# Designing a nanobody against a Tol-Pal thioesterase

The target is the Tol-Pal system-associated acyl-CoA thioesterase from Gammaproteobacteria.

Target sequence: MEQKIDTFELPIRVYYEDTDAGGIVYHSTYLNFMERARTEWLMAKGVNLNTHAATANEMFVVRKLEIEYLQPAYLCDDLVVRSSIIKRSRTRALFEQIIMRNDEVLTKGIVEIVALDVESRRPKALPKFF

Starting nanobody, numbered sequentially along the chain: QVQLVESGGGLVQAGGSLRLSCAASGRTFSSYVFAWFRQAPGKEREFVAAVLRSGSTVYADSVKGRFTISRDNAKNTVFLQMNSLKPEDTAVYYCAAPRGFVRLGDEDSFDYWGQGTQVTVSS

Modelled complex:
């Protein structure tokens, strides 16, 4: 299956802390995996996570998330979060994020990110690197 | 320690075909992504194609429909089948793989590189 050239990927190992008592990953933990992938992407673009809010007066927040749970992930699984930006506007970016075990899709997410002005908490233009 | 070794380069006439191979050595290492990049004389290194462990692929627009990337996960080997070669495909072709996070198409996010293999397409 063909992917876009600006696709980004993060390998994830499932640990005890990610699972319930039965060794199955919590539904909310998949969101954390997706956030880790977006965080890595930001850092690769040169964003200093410790200072960005202060120096650029902007923060990135999830406005909307749509998620589909297809198959469970288990303790000790090796997963990949495959991500790409599928739509951009002045203030918003839409990320498609898919969690896979080898060739099996476990979870699909559409994540809408908005840039906010830190002081006013109103939407502002996304930086150009989006 | 991971080492990538390319092979299969050579001289070919325009319209011809070549098949490049990249063998990853390093005991149990198995990369979740392999990529090919190329660099023509006097030009920046550019992305050619990538293949994930799942078999999903990505191609640069300039090679879509002509090049096919594939991998043999059991042998930790990646291939680039290059058909309908053009003089502008002349370059040193490099195999690459990341250690962790990767942005496909971004050479700076790849950690392991081969020595390269020369492909020359004569008109």
């Amino acid at each position: 299956m063909e992917q876009k050239i600006d696709t980004f990927e993060l390998p994830i190992r499932v640990y005890y802390e990610d699972t319930d008592a039965g060794g199955i990953v919590y539904h909310s933990t998949y969101l954390n995996f997706m956030e880790r992938a977006r965080t890595e992407w930001l850092m690769a673009k040169g964003v200093n996570l410790n200072t960005h809010a202060a120096t650029a007066n902007e923060m990135f927040v999830v406005r909307k998330l749509e998620i589909e749970y297809l198959q469970p992930a288990y303790l000790c699984d090796d997963l990949v979060v495959r991500s790409s930006i599928i739509k951009r506007s002045r203030t918003r970016a839409l990320f498609e994020q898919i969690i896979m075990r080898n060739d099996e899709v476990l979870t699909k997410g559409i994540v809408e990110i908005v840039a906010l002005d830190v002081e006013s908490r109103r939407p502002k233009a996304l930086p150009k690197f989006f | 320690q991971v080492q990538l070794v390319e092979s299969g380069g050579g001289l070919v006439q325009a319209g011809g075909s070549l098949r490049l191979s990249c063998a990853a050595s390093g005991r149990t290492f198995s990369s979740y992504v392999f990529a090919w990049f190329r660099q023509a004389p006097g030009k920046e290194r550019e992305f050619v194609a990538a293949v994930l462990r799942s078999g999903s692929t990505v191609y640069a627009d300039s090679v879509k429909g002509r090049f096919t990337i594939s991998r043999d996960n059991a042998k930790n080997t990646v291939f680039l089948q290059m058909n309908s070669l053009k003089p502008e495909d002349t370059a040193v072709y490099y195999c690459a793989a990341p250690r962790g996070f990767v942005r496909l198409g971004d050479e700076d996010s790849f950690d392991y590189w081969g020595q390269g293999t020369q492909v020359t397409v004569s008109s």

All structures and binding outcomes here come from computation, not measurement.

## The loops around the target's Glu9

The first step, S54N + G100P, is predicted to diminish binding. In the parent, Ser54 of CDR2 rests against the target's Asp103, and Gly100 of CDR3 grazes its Glu9 and Pro11. The variant has no reliable pose. Proline may restrict a bend that glycine allows, though either edit could be responsible.

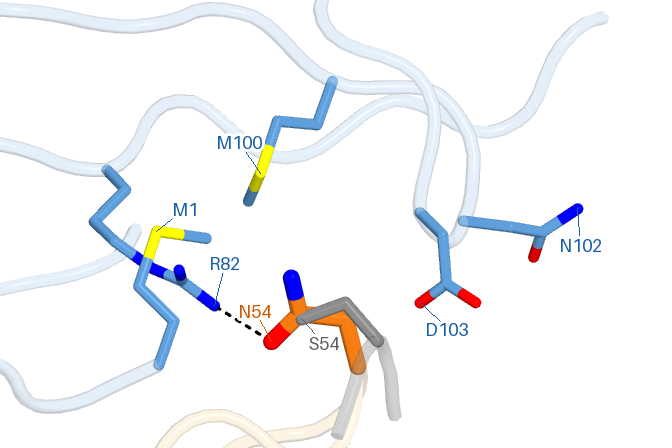
S54N near target Arg82 and Asp103, with the old side chain gray, the new one orange and target residues blue. In every panel, a dashed line is a polar contact in that particular model; the text goes by what most predictions agree on, which may be fewer bonds.

Step 2 tries L52T + R103K, a predicted loss. The parent's Leu52 packs against target Glu9, while its Arg103 lies on target Phe8, close to the like-charged Lys45. Threonine offers less nonpolar surface and lysine keeps the positive charge, but without a trustworthy pose these explanations remain guesses.

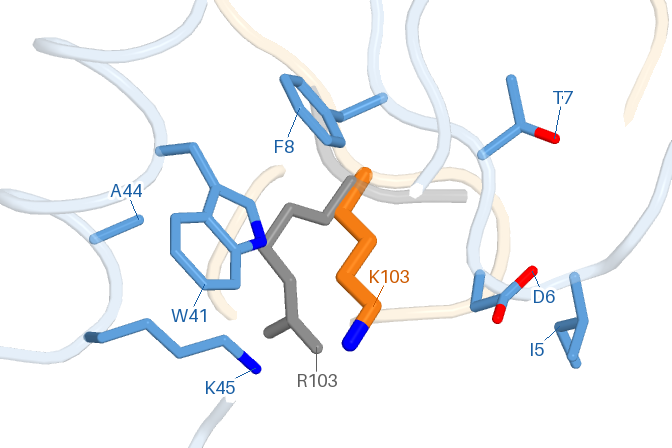
R103K near target Phe8, Trp41 and Lys45.

With Y32F + S54T + G100D in step 3, the modelled interface deteriorates. The parent's Tyr32, in CDR1, hydrogen-bonds to the backbone of target Glu9 and packs against that residue, Pro11 and Val80. Phenylalanine lacks its hydroxyl, and Asp100 could bring a negative charge near Glu9. The variant cannot be placed with confidence, so neither idea is confirmed.

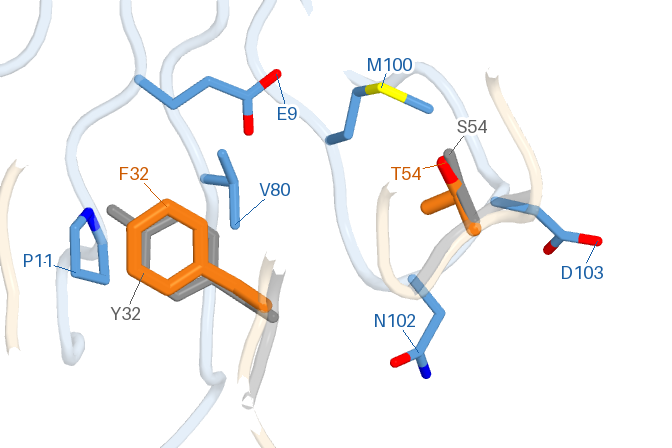
Y32F and S54T laid onto the parent's pose, near target Glu9, Pro11 and Asp103.

## CDR3 and the target's Phe8

Step 4, Y32M + S56N + F101V, brings a predicted loss. The parent's Phe101 reaches target Phe8, Leu10, Glu40, Trp41 and Ala44, and its Ser56 touches Gln3. Two aromatic rings disappear together and the pose becomes uncertain, leaving no way to tell which edit matters.

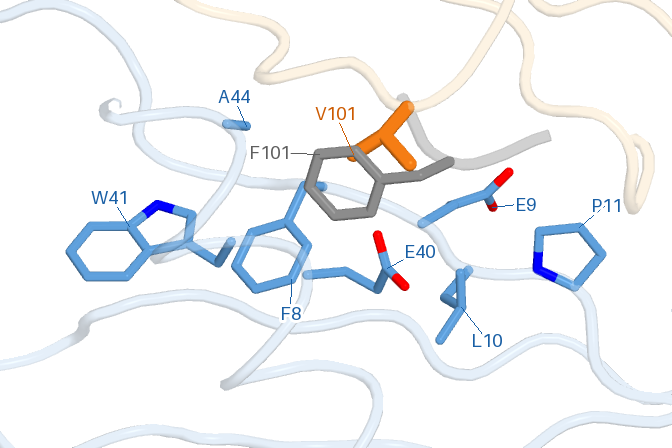
F101V near target Phe8, Leu10 and Trp41.

Y32E + G105E, in step 5, is predicted to diminish binding. One glutamate replaces the tyrosine lying on the target's acidic Glu9, and the other replaces a glycine that brushes its Ile5. Repulsion and crowding are both plausible, but no dependable pose shows either.

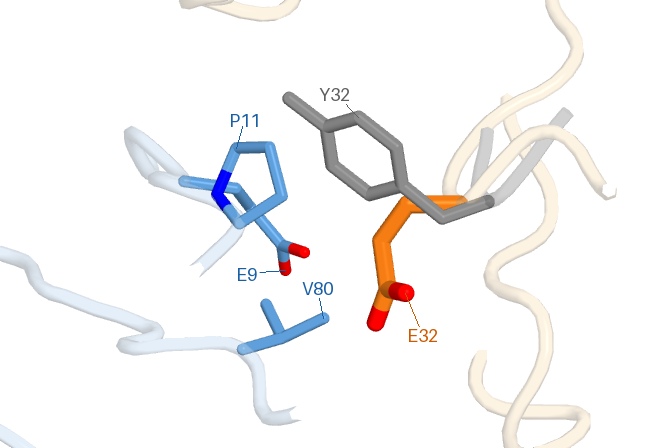
Y32E laid onto the parent's pose, near target Glu9, Pro11 and Val80.

For step 6, S54T + V102I + L104R, the prediction is a loss. The parent's Val102 and Leu104 form backbone hydrogen bonds with target Glu9 and Thr7, much as neighboring strands do in a sheet. Larger side chains might disturb this pairing, although the variant's placement is too uncertain to say. None of the edits so far is kept.

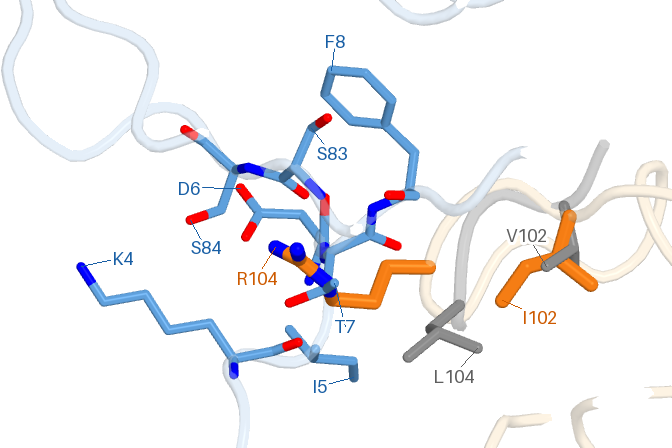
L104R and V102I laid onto the parent's pose, near target Ile5, Thr7 and Phe8.

Step 7 combines F101G + R103L for a large predicted gain. Gly101 gives up the ring's packing and only skims the target from Phe8 to Pro11. Leu103 keeps arginine's contact with Phe8 and also packs against Asp6 and Lys45, while the binder's Arg53 picks up target Asn102.

Leucine removes a positive charge beside Lys45, and glycine may let the loop settle more comfortably. The two effects cannot be separated, and both edits enter the new parent.

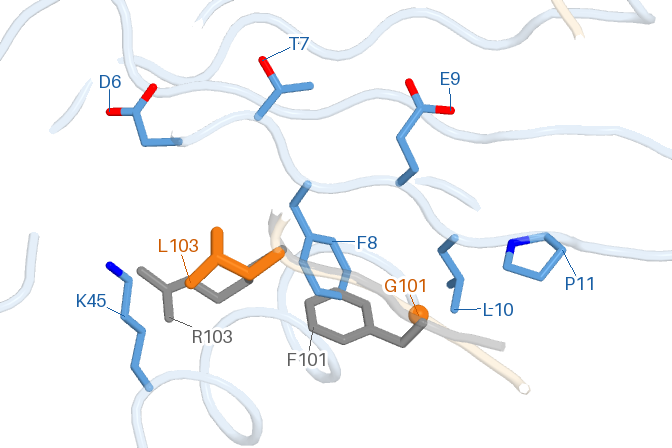
F101G and R103L near target Phe8, Glu9 and Lys45.

## CDR2 and CDR3 along the target's N-terminal stretch

The modelled interface deteriorates sharply in step 8, with S56E + V102L. In this parent, Ser56 touches target Met1 and Gln3 and hydrogen-bonds to Arg82. Glutamate might seem a natural partner for that arginine, yet no convincing pose emerges. Its length could be at fault, as could leucine's effect on the backbone pairing between binder position 102 and target Glu9.

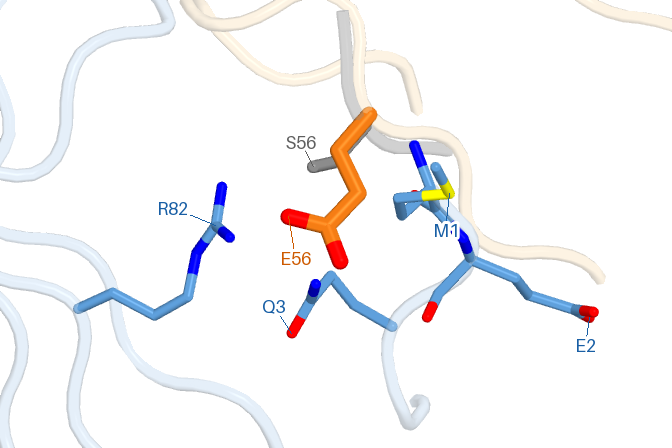
S56E laid onto the parent's pose, near target Met1, Gln3 and Arg82.

Step 9, T28S + L104V, is predicted to boost binding. Position 28 in CDR1 has no steady target contact before or after. Val104 keeps both leucine's backbone bonding and its packing with target Thr7, and valine's preference for extended strands may suit this spot.

Elsewhere, the binder's Arg53 leaves target Asn102 to form a salt bridge with Glu9 and pack on Pro11, as Tyr32 loses its packing on those two residues. Leu52 also reaches target Gln3. Both edits carry forward.

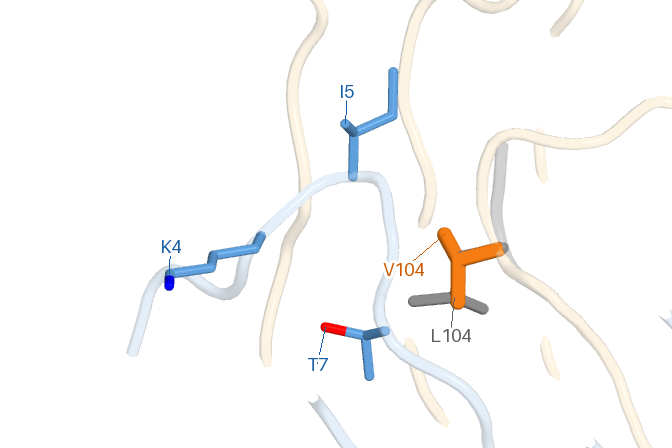
L104V near target Lys4, Ile5 and Thr7.

S56Y alone, in step 10, yields a predicted loss. Tyrosine packs against target Met1, Gln3 and Arg82, which serine now only grazes. However, the binder's Ser54 loses its hydrogen bond to Arg82 and its contact with Asp103. The ring seems to gain its contacts at a more useful neighbor's expense, so Ser56 stays.

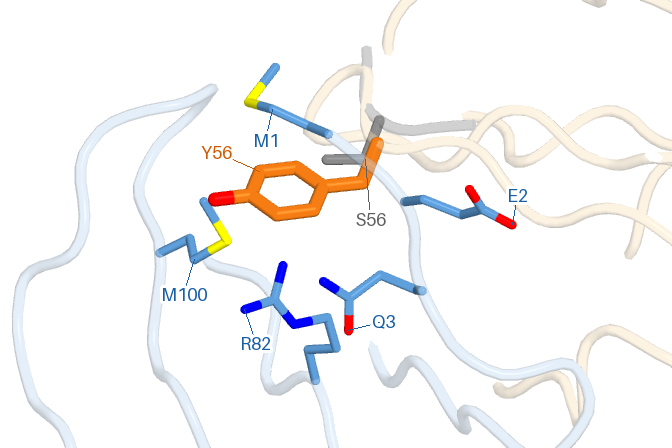
S56Y near target Met1, Gln3 and Arg82.

Step 11, L52P + L103F, is predicted to diminish binding greatly. The parent's Leu52 lies against target Gln3 and Glu9, and its Leu103 against Phe8 and Lys45. Proline could distort CDR2, and phenylalanine could be too bulky for leucine's place. With no reliable pose, the cause stays open.

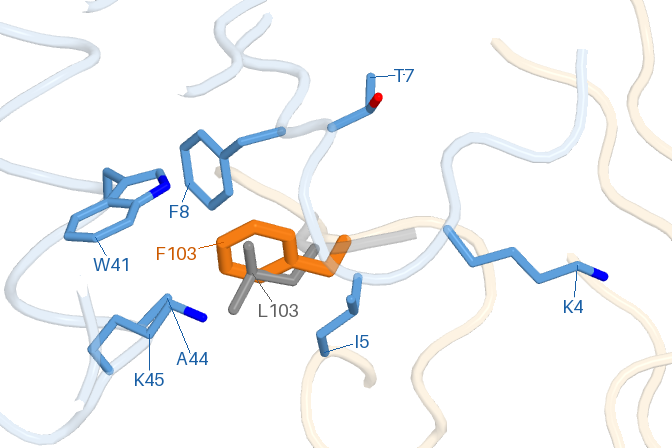
L103F near target Phe8, Trp41 and Lys45.

## The base of CDR3 and the CDR2 face

In step 12, F110Y, the modelled interface improves. Neither ring makes steady contact with the target, so the contacts do not explain this result. The added hydroxyl might help support CDR3 from within the nanobody. Tyr110 joins the parent.

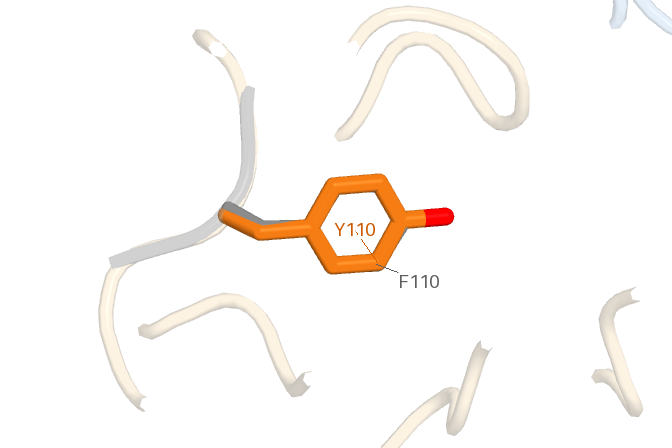
F110Y, with no target residue close enough to be drawn.

Step 13 makes the single edit V58S, for a predicted loss. Valine in CDR2 packs against target Gln3 and Ile5, whereas serine trades that packing for a hydrogen bond to the Gln3 backbone. The binder's Ser56 gains contact with Gln3, but its Arg53 loses the salt bridge to Glu9. A nonpolar side chain here appears to help seat the whole loop, and valine remains.

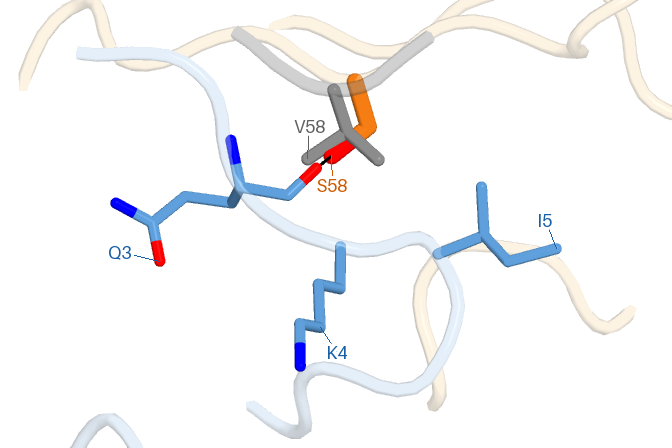
V58S near target Gln3, Lys4 and Ile5.

S54D + P98D + D106N gives a predicted gain in step 14. Asp54 turns serine's hydrogen bond with target Arg82 into a salt bridge and still touches Asp103, though it sits near the like-charged Glu9. In CDR3, position 98 stays clear of the target and position 106 still only brushes Ala44. The salt bridge is the most visible explanation, but it is never tested alone. All three edits are kept.

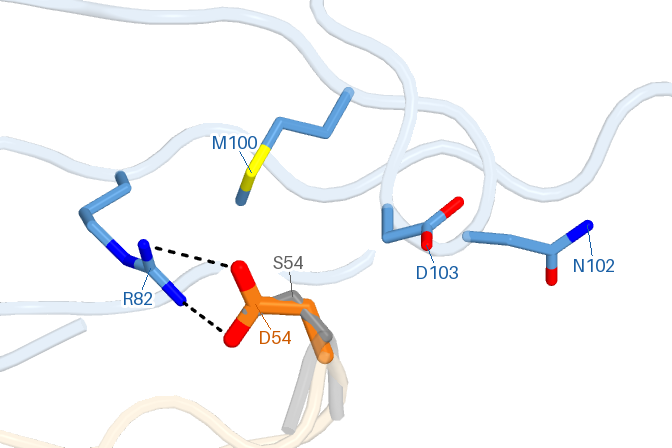
S54D near target Arg82, Asn102 and Asp103.

Step 15, S56E + V58E + G101Y, produces a large predicted loss. Glu56 packs against target Arg82 without forming a salt bridge, and Glu58 swaps valine's packing for a hydrogen bond to Thr7. Tyr101 recovers the contacts that Phe101 once made around target Phe8 and Trp41.

The binder's Leu52 shifts from target Gln3 to Arg82, Asp61 reaches Gln3, and Val104 touches Ile5. Meanwhile, the binder's Thr57 loses its backbone hydrogen bonds to Met1 and Gln3, which suggests that the new contacts come at the cost of CDR2's alignment.

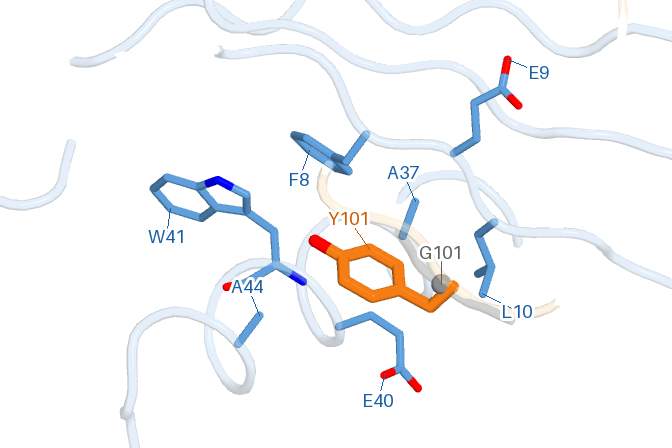
G101Y near target Phe8, Leu10, Trp41 and Ala44.

With V104S in step 16, predicted binding is essentially unchanged. Serine preserves the backbone pairing with target Thr7 and replaces valine's packing with a further hydrogen bond to that backbone, while the binder's Arg53 slips off target Val80. The main chain seems to matter more here than a nonpolar side chain. The parent keeps Val104.

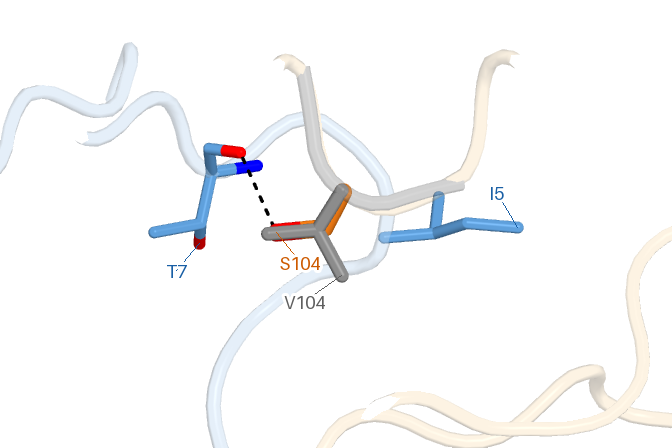
V104S near target Ile5 and Thr7.

## What this target wants

The best design is the one from step 14, carrying T28S + S54D + P98D + F101G + R103L + L104V + D106N + F110Y. Its modelled interface is confident, with a large predicted gain over the start.

Final sequence: QVQLVESGGGLVQAGGSLRLSCAASGRSFSSYVFAWFRQAPGKEREFVAAVLRDGSTVYADSVKGRFTISRDNAKNTVFLQMNSLKPEDTAVYYCAADRGGVLVGNEDSYDYWGQGTQVTVSS

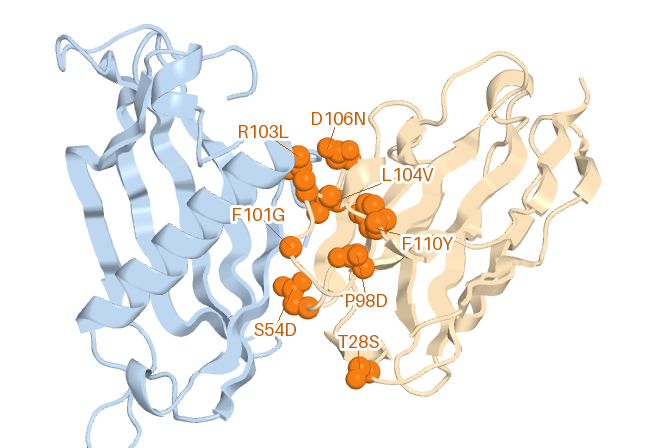
The final complex, with the target pale blue, the binder pale orange and side chains that differ from the start as orange spheres.

The predictions favor a binder that pairs backbone to backbone with the target's N-terminal stretch. Thr57 bonds with target Met1 and Gln3, while Gly105, Val104 and Val102 bond with Ile5, Thr7 and Glu9, respectively. At binder position 104, a small side chain such as valine or serine suffices.

Around that pairing, the favored design uses nonpolar packing: Leu103 on target Phe8 and Lys45, Leu52 on Gln3 and Glu9, and Val58 and the framework's Phe47 on Ile5. Its charges meet opposite ones, with Arg53 bridging to target Glu9, Asp54 to Arg82 and Lys64 to Glu2. The models also prefer Gly101 together with Leu103, and tyrosine at 110, away from the target.

The predictions argue against bulk at binder position 56 and against polar replacements for Val58. With less certainty, since these were only changed in combination, they discourage a positive charge at 103, an aromatic ring at 101 and larger side chains at 102. Above all, they favor preserving the backbone pairing and salt bridges over adding contacts that displace them.